Substitutions in an antibody Fv against ribosomal protein Rps20

An aspartate stood out in this site, a negative charge in a lysine-rich stretch just past the end of a helix. It belonged to the target, Rps20 from Sordariales, a protein of the cytosolic 40S ribosomal subunit. Every structure and binding outcome here was predicted, with no experimental measurement behind it.

Target: MSGYNKEKEFGEAPKVHKIRITLSSRKVQALEKVCSELLERAKSKDLKAKGPVRLPTKTLKIMTRKTPCGEGSKTWDLYEMRIHKRLIDLTAPTEVVKQIIINIEAGVEVEVTIAA

Starting Fv: VH: QVQLTESGPGLVAPSQSLSITCTVSGFSLTIYDIHWVRQPPGKGLEWLVVIKSSGSTKYNSALKSRLSISKDNSKSQVFLKMNSLQTDDTAMYYCARGDPMQYWGQGTTLTVSS VL: DIELTQSPATLSVTPGDSVSLSCRASQSLIGGHHWYQQKSHESPRLLIKYLIMLDSGIPSRFSGSGSGTDFTLSINSVETEDFGMYFCQQNLSSPVTFGGGTKLEIK

Co-folded model of the target and the binder:
């Protein structure tokens, strides 16, 4: 398709993209709050959003000795970290999505992926 | 079903005050912003004010001294007041939801005439 | 305040024609430009949001384009129901402003 060449020479014209927002956190309550906030922001801007979709929780397990020197009873502590993930799909220009994903609560990681 | 309905006095004398109510249904005022926009006969649209879901407000600076806006979330009502009316305040007055303004009321006509 | 200048003020066309309506902003806009249609004795109707996105239920003959300060609403093959006023709007910067409108009328 030869039509692709016209806009690339002078900067990109705004385009609508499928944008996937992946959110992760150790704190499930904070994650759910941020998801709700992002969906509300999308709704108030009259944008169609899908989600949140729950992704598998990643569990990390670390066993350590209870004593720092390894003496005494040979016992272990189990430390467990759960990383919860959600995704939200939006169809919008990237400039509009940037307005939605501001002021995200600390402890929630946000990754933005643009689909073709 | 989202609806907005304006109600106002219709005819008002110069120097008097306008009070218009926007009654909404199908959504919560705690989520969406409400704007007021007016249109003089045969003319374009003029933005007046917004009351945000949070309750904070922003006014058209040219009219700020005469305008006030408030809302009652539990009654689903937004209230616009304009003081010191003049004949050039004659217009259709609309309330509208959100940014973009996807939903508009039917409008209420204000005529300022002696 | 951001001024929006629409041109032409009036467009007289025959059904089936294709037209373009211009909106020029006094400063660059990013992510806050919308188009509205208003038929006689009706409330405004959202047509195009965020410069390029058709609102739900709007026919595909409508499209938006532009960047920076110049924005265009295009109607491919005007139908009799399309006659009326067209307004551009920005809500990127307070106060919200509208263009003066373009009247689309039958020739």
């Amino acid at each position: 398709m030869s039509g692709y060449n016209k806009e690339k020479e002078f900067g990109e014209a705004p385009k609508v993209h499928k944008i996937r927002i992946t959110l992760s956190s150790r704190k499930v309550q904070a994650l759910e709050k941020v998801c709700s906030e992002l969906l509300e922001r999308a709704k108030s801007k009259d944008l169609k959003a899908k989600g949140p979709v729950r992704l598998p929780t990643k569990t990390l397990k670390i066993m350590t000795r209870k004593t720092p020197c390894g003496e005494g009873s040979k016992t272990w502590d189990l430390y467990e970290m759960r990383i919860h993930k959600r995704l939200i799909d939006l169809t919008a220009p990237t400039e509009v999505v940037k307005q939605i994903i501001i002021n995200i609560e600390a402890g929630v990681e946000v990754e933005v992926t643009i689909a073709a | 079903q989202v609806q907005l309905t304006e109600s106002g006095p219709g005819l008002v004398a110069p120097s008097q005050s306008l009070s218009i109510t926007c009654t909404v249904s199908g959504f919560s005022l705690t989520i969406y912003d409400i704007h007021w926009v007016r249109q003089p006969p045969g003319k374009g649209l003029e933005w007046l004010v917004v009351i945000k879901s949070s309750g904070s407000t922003k006014y058209n600076s040219a009219l700020k001294s005469r305008l006030s806006i408030s809302k009652d979330n539990s009654k689903s009502q937004v209230f616009l007041k304009m003081n010191s009316l003049q004949t050039d305040d004659t217009a259709m007055y609309y309330c509208a939801r959100g940014d973009p303004m996807q939903y508009w009321g039917q409008g209420t006509t204000l005529t300022v005439s002696s | 305040d951001i001024e929006l200048t629409q041109s032409p003020a009036t467009l007289s066309v025959t059904p089936g024609d294709s037209v373009s309506l211009s909106c020029r902003a006094s400063q660059s806009l990013i992510g806050g430009h919308h188009w509205y249609q208003q038929k006689s004795h009706e409330s405004p109707r959202l047509l195009i949001k965020y410069l390029i996105m058709l609102d739900s239920g709007i026919p595909s003959r409508f499209s938006g384009s532009g960047s920076g300060t110049d924005f265009t609403l295009s109607i491919n093959s005007v139908e009799t129901e399309d006659f009326g006023m067209y307004f551009c709007q920005q809500n990127l910067s307070s106060p919200v402003t509208f263009g003066g409108g373009t009247k689309l009328e039958i020739k």

Residues were numbered sequentially along each chain, without an antibody numbering scheme. Binder residues are marked heavy or light. On the target, the aspartate was D46, in the K43 to K48 stretch; the site also took in the P14 to V16 loop, A92 and P93, and a helix bearing E95, V96 and Q99. Each step was compared with the baseline, the best design up to that point.

Step 1. Heavy I31->S was a predicted regression from the baseline. This CDR-H1 isoleucine had only grazed target S44, and the serine variant could not be placed with confidence. So marginal a contact did not explain the loss, and the isoleucine stayed.

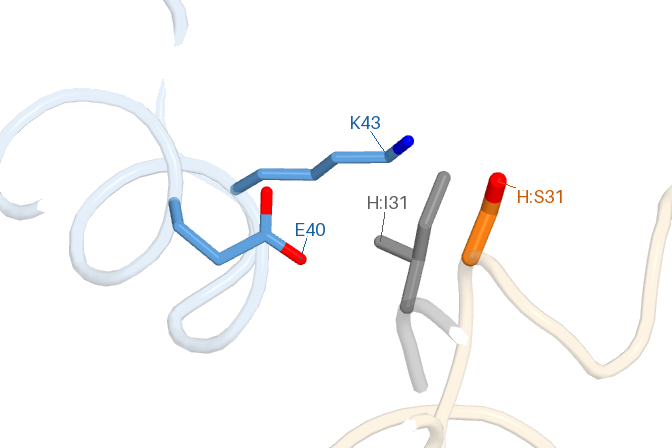
Heavy I31->S near target E40 and K43, with the old side chain in gray, the new one in orange and target residues in blue. Here and below, any dashes link polar atoms that lie close in one sampled model; only those that persist from model to model count as bonds in the text.

Step 2. The predicted binding outcome for light M53->Y was a large loss. The CDR-L2 methionine had nestled among target V16, L47, A92 and P93, a nonpolar patch suited to a slim, flexible side chain. Tyrosine gave no reliable pose, possibly because its rigid ring could not follow the same contour. Methionine was kept.

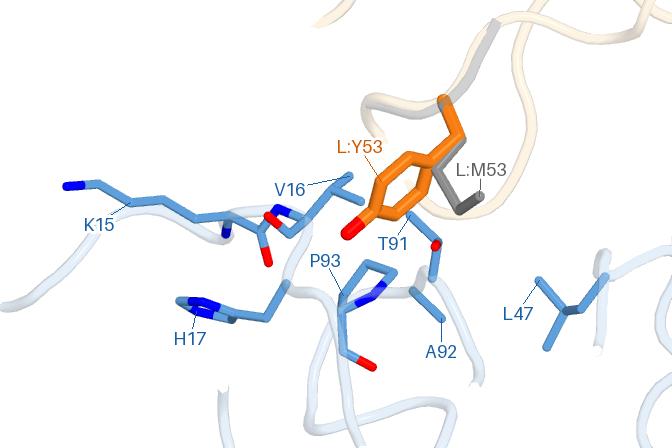
Light M53->Y, laid onto the baseline pose, beside target V16, L47, A92 and P93.

Step 3. For binding to the target, heavy Y32->F + heavy P100->D + light I52->R was predicted to be very harmful. Heavy Y32 had rested on target K43 and S44, heavy P100 on target K45 and D46, and light I52 on target P14, K15, V16 and P93. The variant's placement was uncertain. An aspartate near target D46 or an arginine near target K15 could each have met a like charge, but the substitutions could not be judged separately, and none was kept.

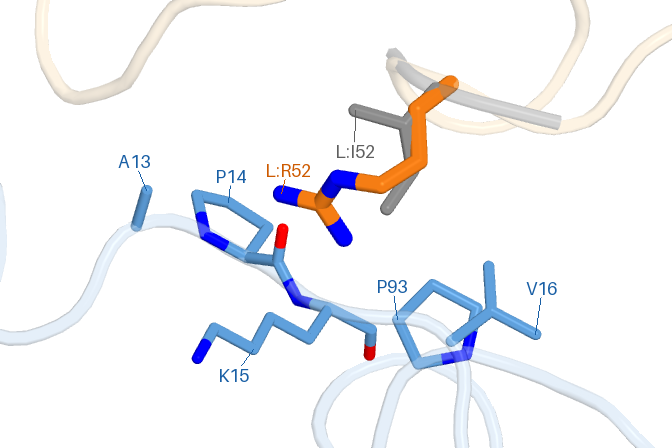
Light I52->R, laid onto the baseline pose, with target P14, K15, V16 and P93.

Step 4. Once light K49->E was made, the predicted interaction was severely undermined. This framework lysine, just ahead of CDR-L2, had lain against target D46, forming a salt bridge with its side chain and a hydrogen bond to its backbone. No dependable pose emerged for glutamate, which presumably turned attraction into repulsion and could not donate the hydrogen bond. The baseline stood.

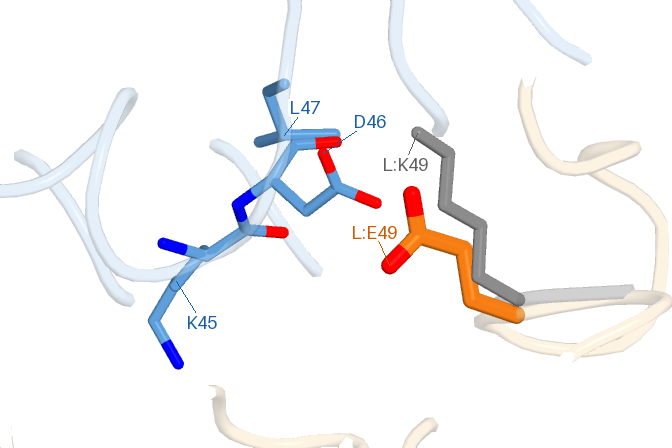
Light K49->E, laid onto the baseline pose, facing target K45, D46 and L47.

Step 5. Relative to the baseline, heavy Y32->D + heavy P100->N + light Y50->F sharply lowered predicted affinity. Light Y50 in CDR-L2 had hydrogen-bonded to the backbone of target K45 while lying against target K45, L47 and V96. Phenylalanine kept the ring but lacked the hydroxyl, and the heavy substitutions put small polar groups where rings had met target K43 to D46. With no trustworthy pose and several changes at once, the cause stayed open, and the set was discarded.

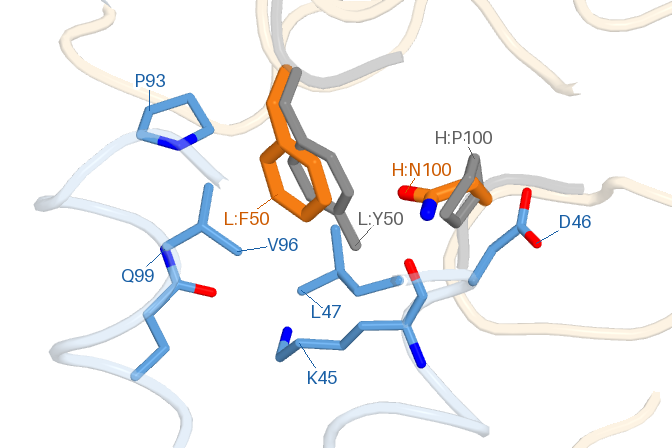
Light Y50->F and heavy P100->N, laid onto the baseline pose, near target K45, D46, L47 and V96.

Step 6. Light I52->F was, by prediction, a steep regression. Isoleucine had fitted against target P14, K15, V16 and P93, whereas the phenylalanine variant had no well-determined position on the target. Both side chains are hydrophobic, so size or shape was the likelier problem. Isoleucine remained.

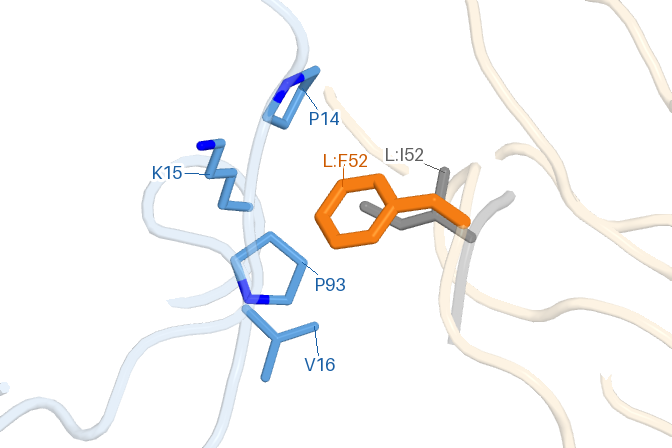
Light I52->F beside target P14, K15, V16 and P93.

Step 7. The computed outcome for heavy Y32->I + light I30->L + light D55->S was a loss. Light I30 in CDR-L1 had leaned on target E95, and light D55 had sat close to the like charge of target D46. Removing that charge might have helped, but the same variant gave up the heavy Y32 ring on target K43 and S44. Its pose was too uncertain to separate these effects, and it was set aside.

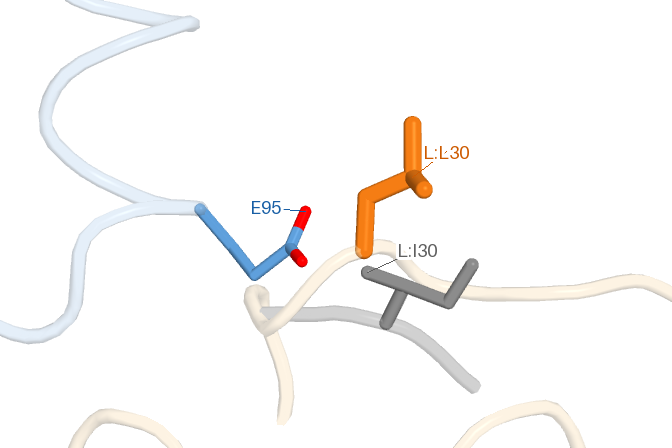
Light I30->L next to target E95.

Step 8. For predicted binding, light K49->R was strongly harmful. Arginine retained the positive charge that had paired with target D46, yet yielded no convincing pose. Together with step 4, this suggested that charge alone was insufficient: the reach and compact tip of lysine may have let it meet both side chain and backbone. Lysine was retained.

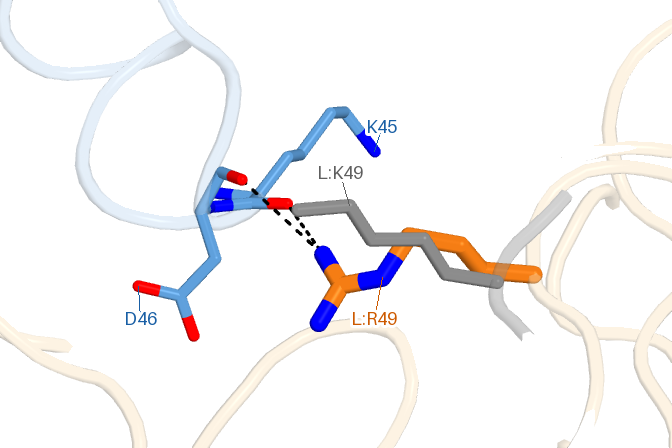
Light K49->R with target K45 and D46.

Step 9. Once light G31->Y + light H33->F + light L92->E was made, the modelled interaction was strengthened. Light G31 in CDR-L1 had offered a backbone hydrogen bond to target Q99; tyrosine instead laid its side chain against target E95 and Q99. Light positions 33 and 92 made no persistent target contact before or after, and light I52 lost touch with target P93. Added coverage of the helix was a plausible source of the gain, though the tyrosine was not tested alone. All three substitutions entered the baseline.

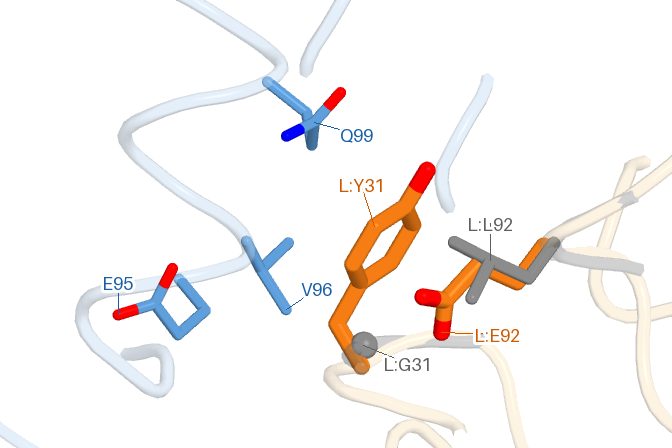
Light G31->Y and light L92->E, with target E95, V96 and Q99.

Step 10. Against the new baseline, heavy Y32->K + light Y50->N + light L51->I greatly lowered expected affinity. The variant, which could not be positioned reliably, removed the tyrosines that had covered target K43 and S44 and target K45, L47 and V96. It also reshaped light L51, which had touched target P14. Lost aromatic packing, or a lysine placed near target K43, could have contributed. Nothing was carried forward.

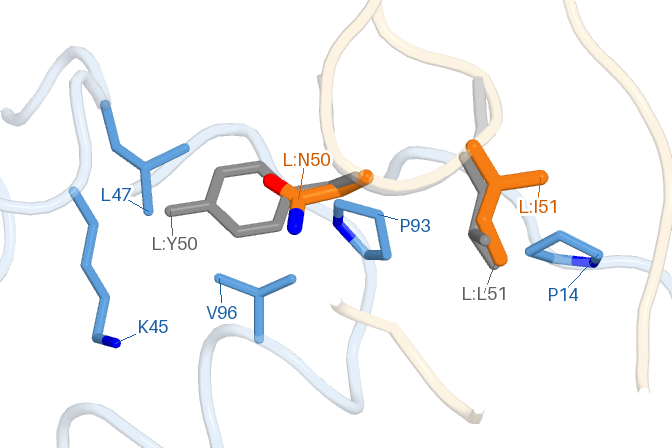
Light Y50->N and light L51->I, laid onto the baseline pose, near target P14, K45, L47 and V96.

Step 11. Light K49->N + light S56->W was a major predicted regression, and the resulting pose was doubtful. Asparagine, short and neutral, could not replace the salt bridge to target D46, while tryptophan added bulk where light S56 had merely brushed target K48. Steps 4 and 8 made the missing lysine the likelier cause, without clearing the tryptophan. Both were dropped.

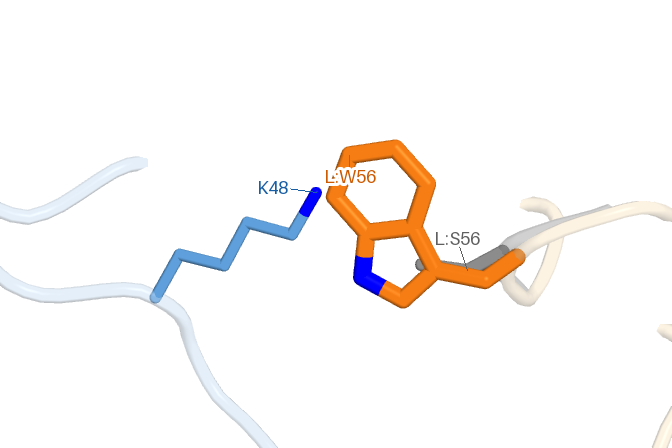
Light S56->W, laid onto the baseline pose, beside target K48.

Step 12. The predicted outcome for light I30->K + light I52->V was a gain. Lysine lay against target E95 as isoleucine had, now bringing a complementary charge, although no salt bridge appeared. The smaller valine held on to target P14 and K15 but no longer reached V16. Better electrostatics or an easier fit might have accounted for the result, and neither substitution could be credited alone. Both joined the baseline.

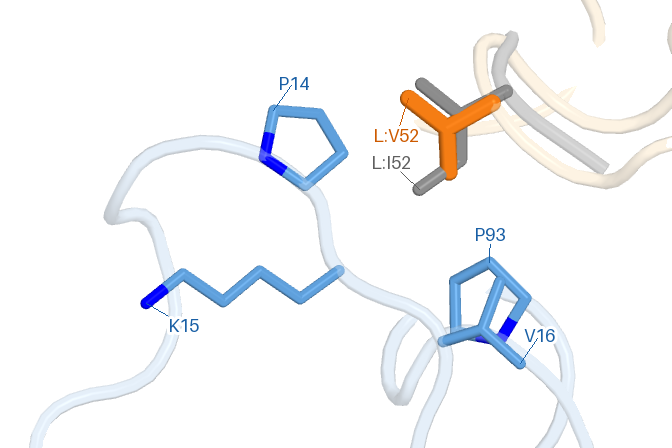
Light I52->V with target P14, K15, V16 and P93.

Step 13. For binding to the target, heavy Q102->A was predicted to be beneficial. The CDR-H3 glutamine had pressed against target D46 and hydrogen-bonded to it; alanine scarcely reached it, and light M53 also lost contact with target A92. These losses did not explain the gain. One possibility was that the glutamine had crowded an aspartate already served by light K49. Alanine was carried forward.

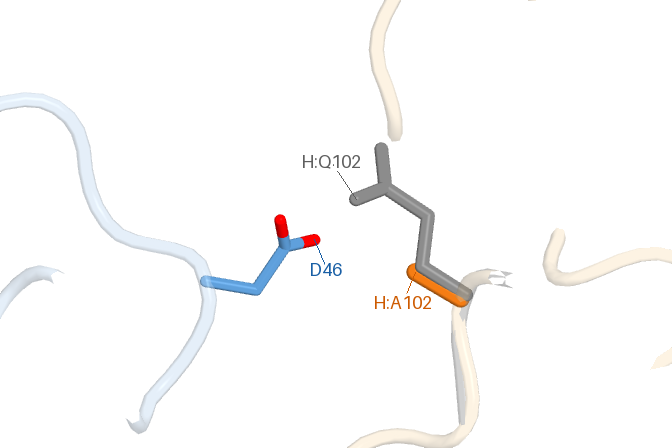
Heavy Q102->A near target D46, with the earlier binder laid onto the new pose.

Step 14. Once light Y31->N + light V52->M was made, the computed interaction was badly undermined. In the baseline, light Y31 by now spanned target E95, V96 and Q99 and hydrogen-bonded to Q99, while light V52 sat on target P14 and K15. No secure pose was found for the variant. Asparagine offered much less surface, and methionine lengthened a position where phenylalanine had fared poorly, so either could have been responsible. Neither was adopted.

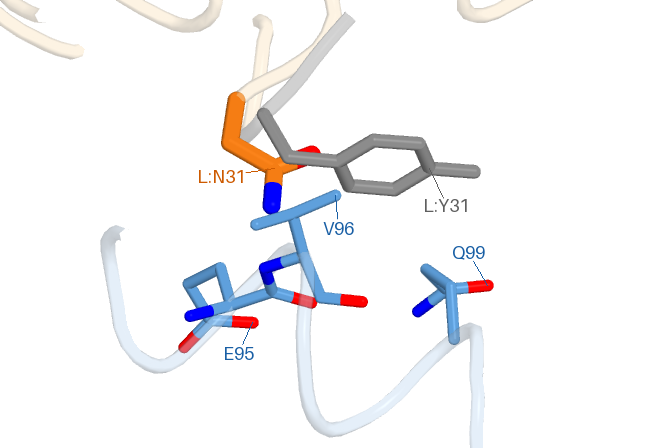
Light Y31->N, laid onto the baseline pose, against target E95, V96 and Q99.

Step 15. Heavy D99->P left predicted affinity about at baseline. Aspartate and proline alike only skimmed target S44 and K45, which suggested that the charge at this CDR-H3 position contributed little. The baseline kept its aspartate.

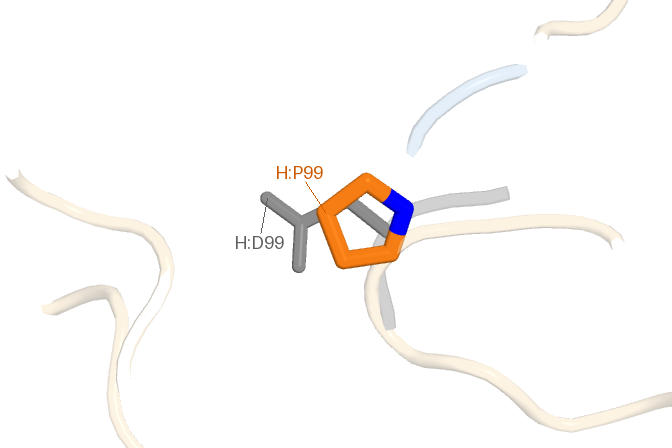
Heavy D99->P, with no target residue close enough to be drawn.

The best design was the one from step 13, carrying heavy Q102->A + light I30->K + light G31->Y + light H33->F + light I52->V + light L92->E. It was predicted to bind far better than the starting Fv, and its interface was modelled with confidence.

Final Fv: VH: QVQLTESGPGLVAPSQSLSITCTVSGFSLTIYDIHWVRQPPGKGLEWLVVIKSSGSTKYNSALKSRLSISKDNSKSQVFLKMNSLQTDDTAMYYCARGDPMAYWGQGTTLTVSS VL: DIELTQSPATLSVTPGDSVSLSCRASQSLKYGFHWYQQKSHESPRLLIKYLVMLDSGIPSRFSGSGSGTDFTLSINSVETEDFGMYFCQQNESSPVTFGGGTKLEIK

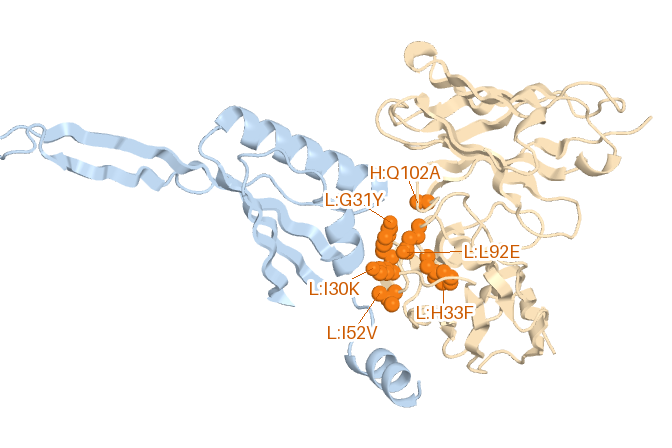
The final complex, with the target in pale blue, the binder in pale orange and the side chains that differ from the start as orange spheres.

The predictions favored an interface carried mainly by the light chain. Target D46 was best served by lysine at light 49, reaching both its carboxylate and its backbone, with a small alanine preferred to glutamine at heavy 102. The nonpolar surface nearby suited flexible methionine at light 53, on target V16 and L47, and compact aliphatic residues at light 51 and 52, on the target P14 loop. The favored design covered the target E95 to Q99 helix with lysine at light 30 and tyrosine at light 31. It also kept light Y50 on target K45, L47, P93 and V96, heavy Y32 on target K43 and S44, and heavy P100 on target D46, although these five positions were only ever changed alongside others. The clearest things to avoid, by prediction, were replacing light K49, even with arginine, putting aromatic rings at light 52 or 53, and trimming heavy I31 to serine.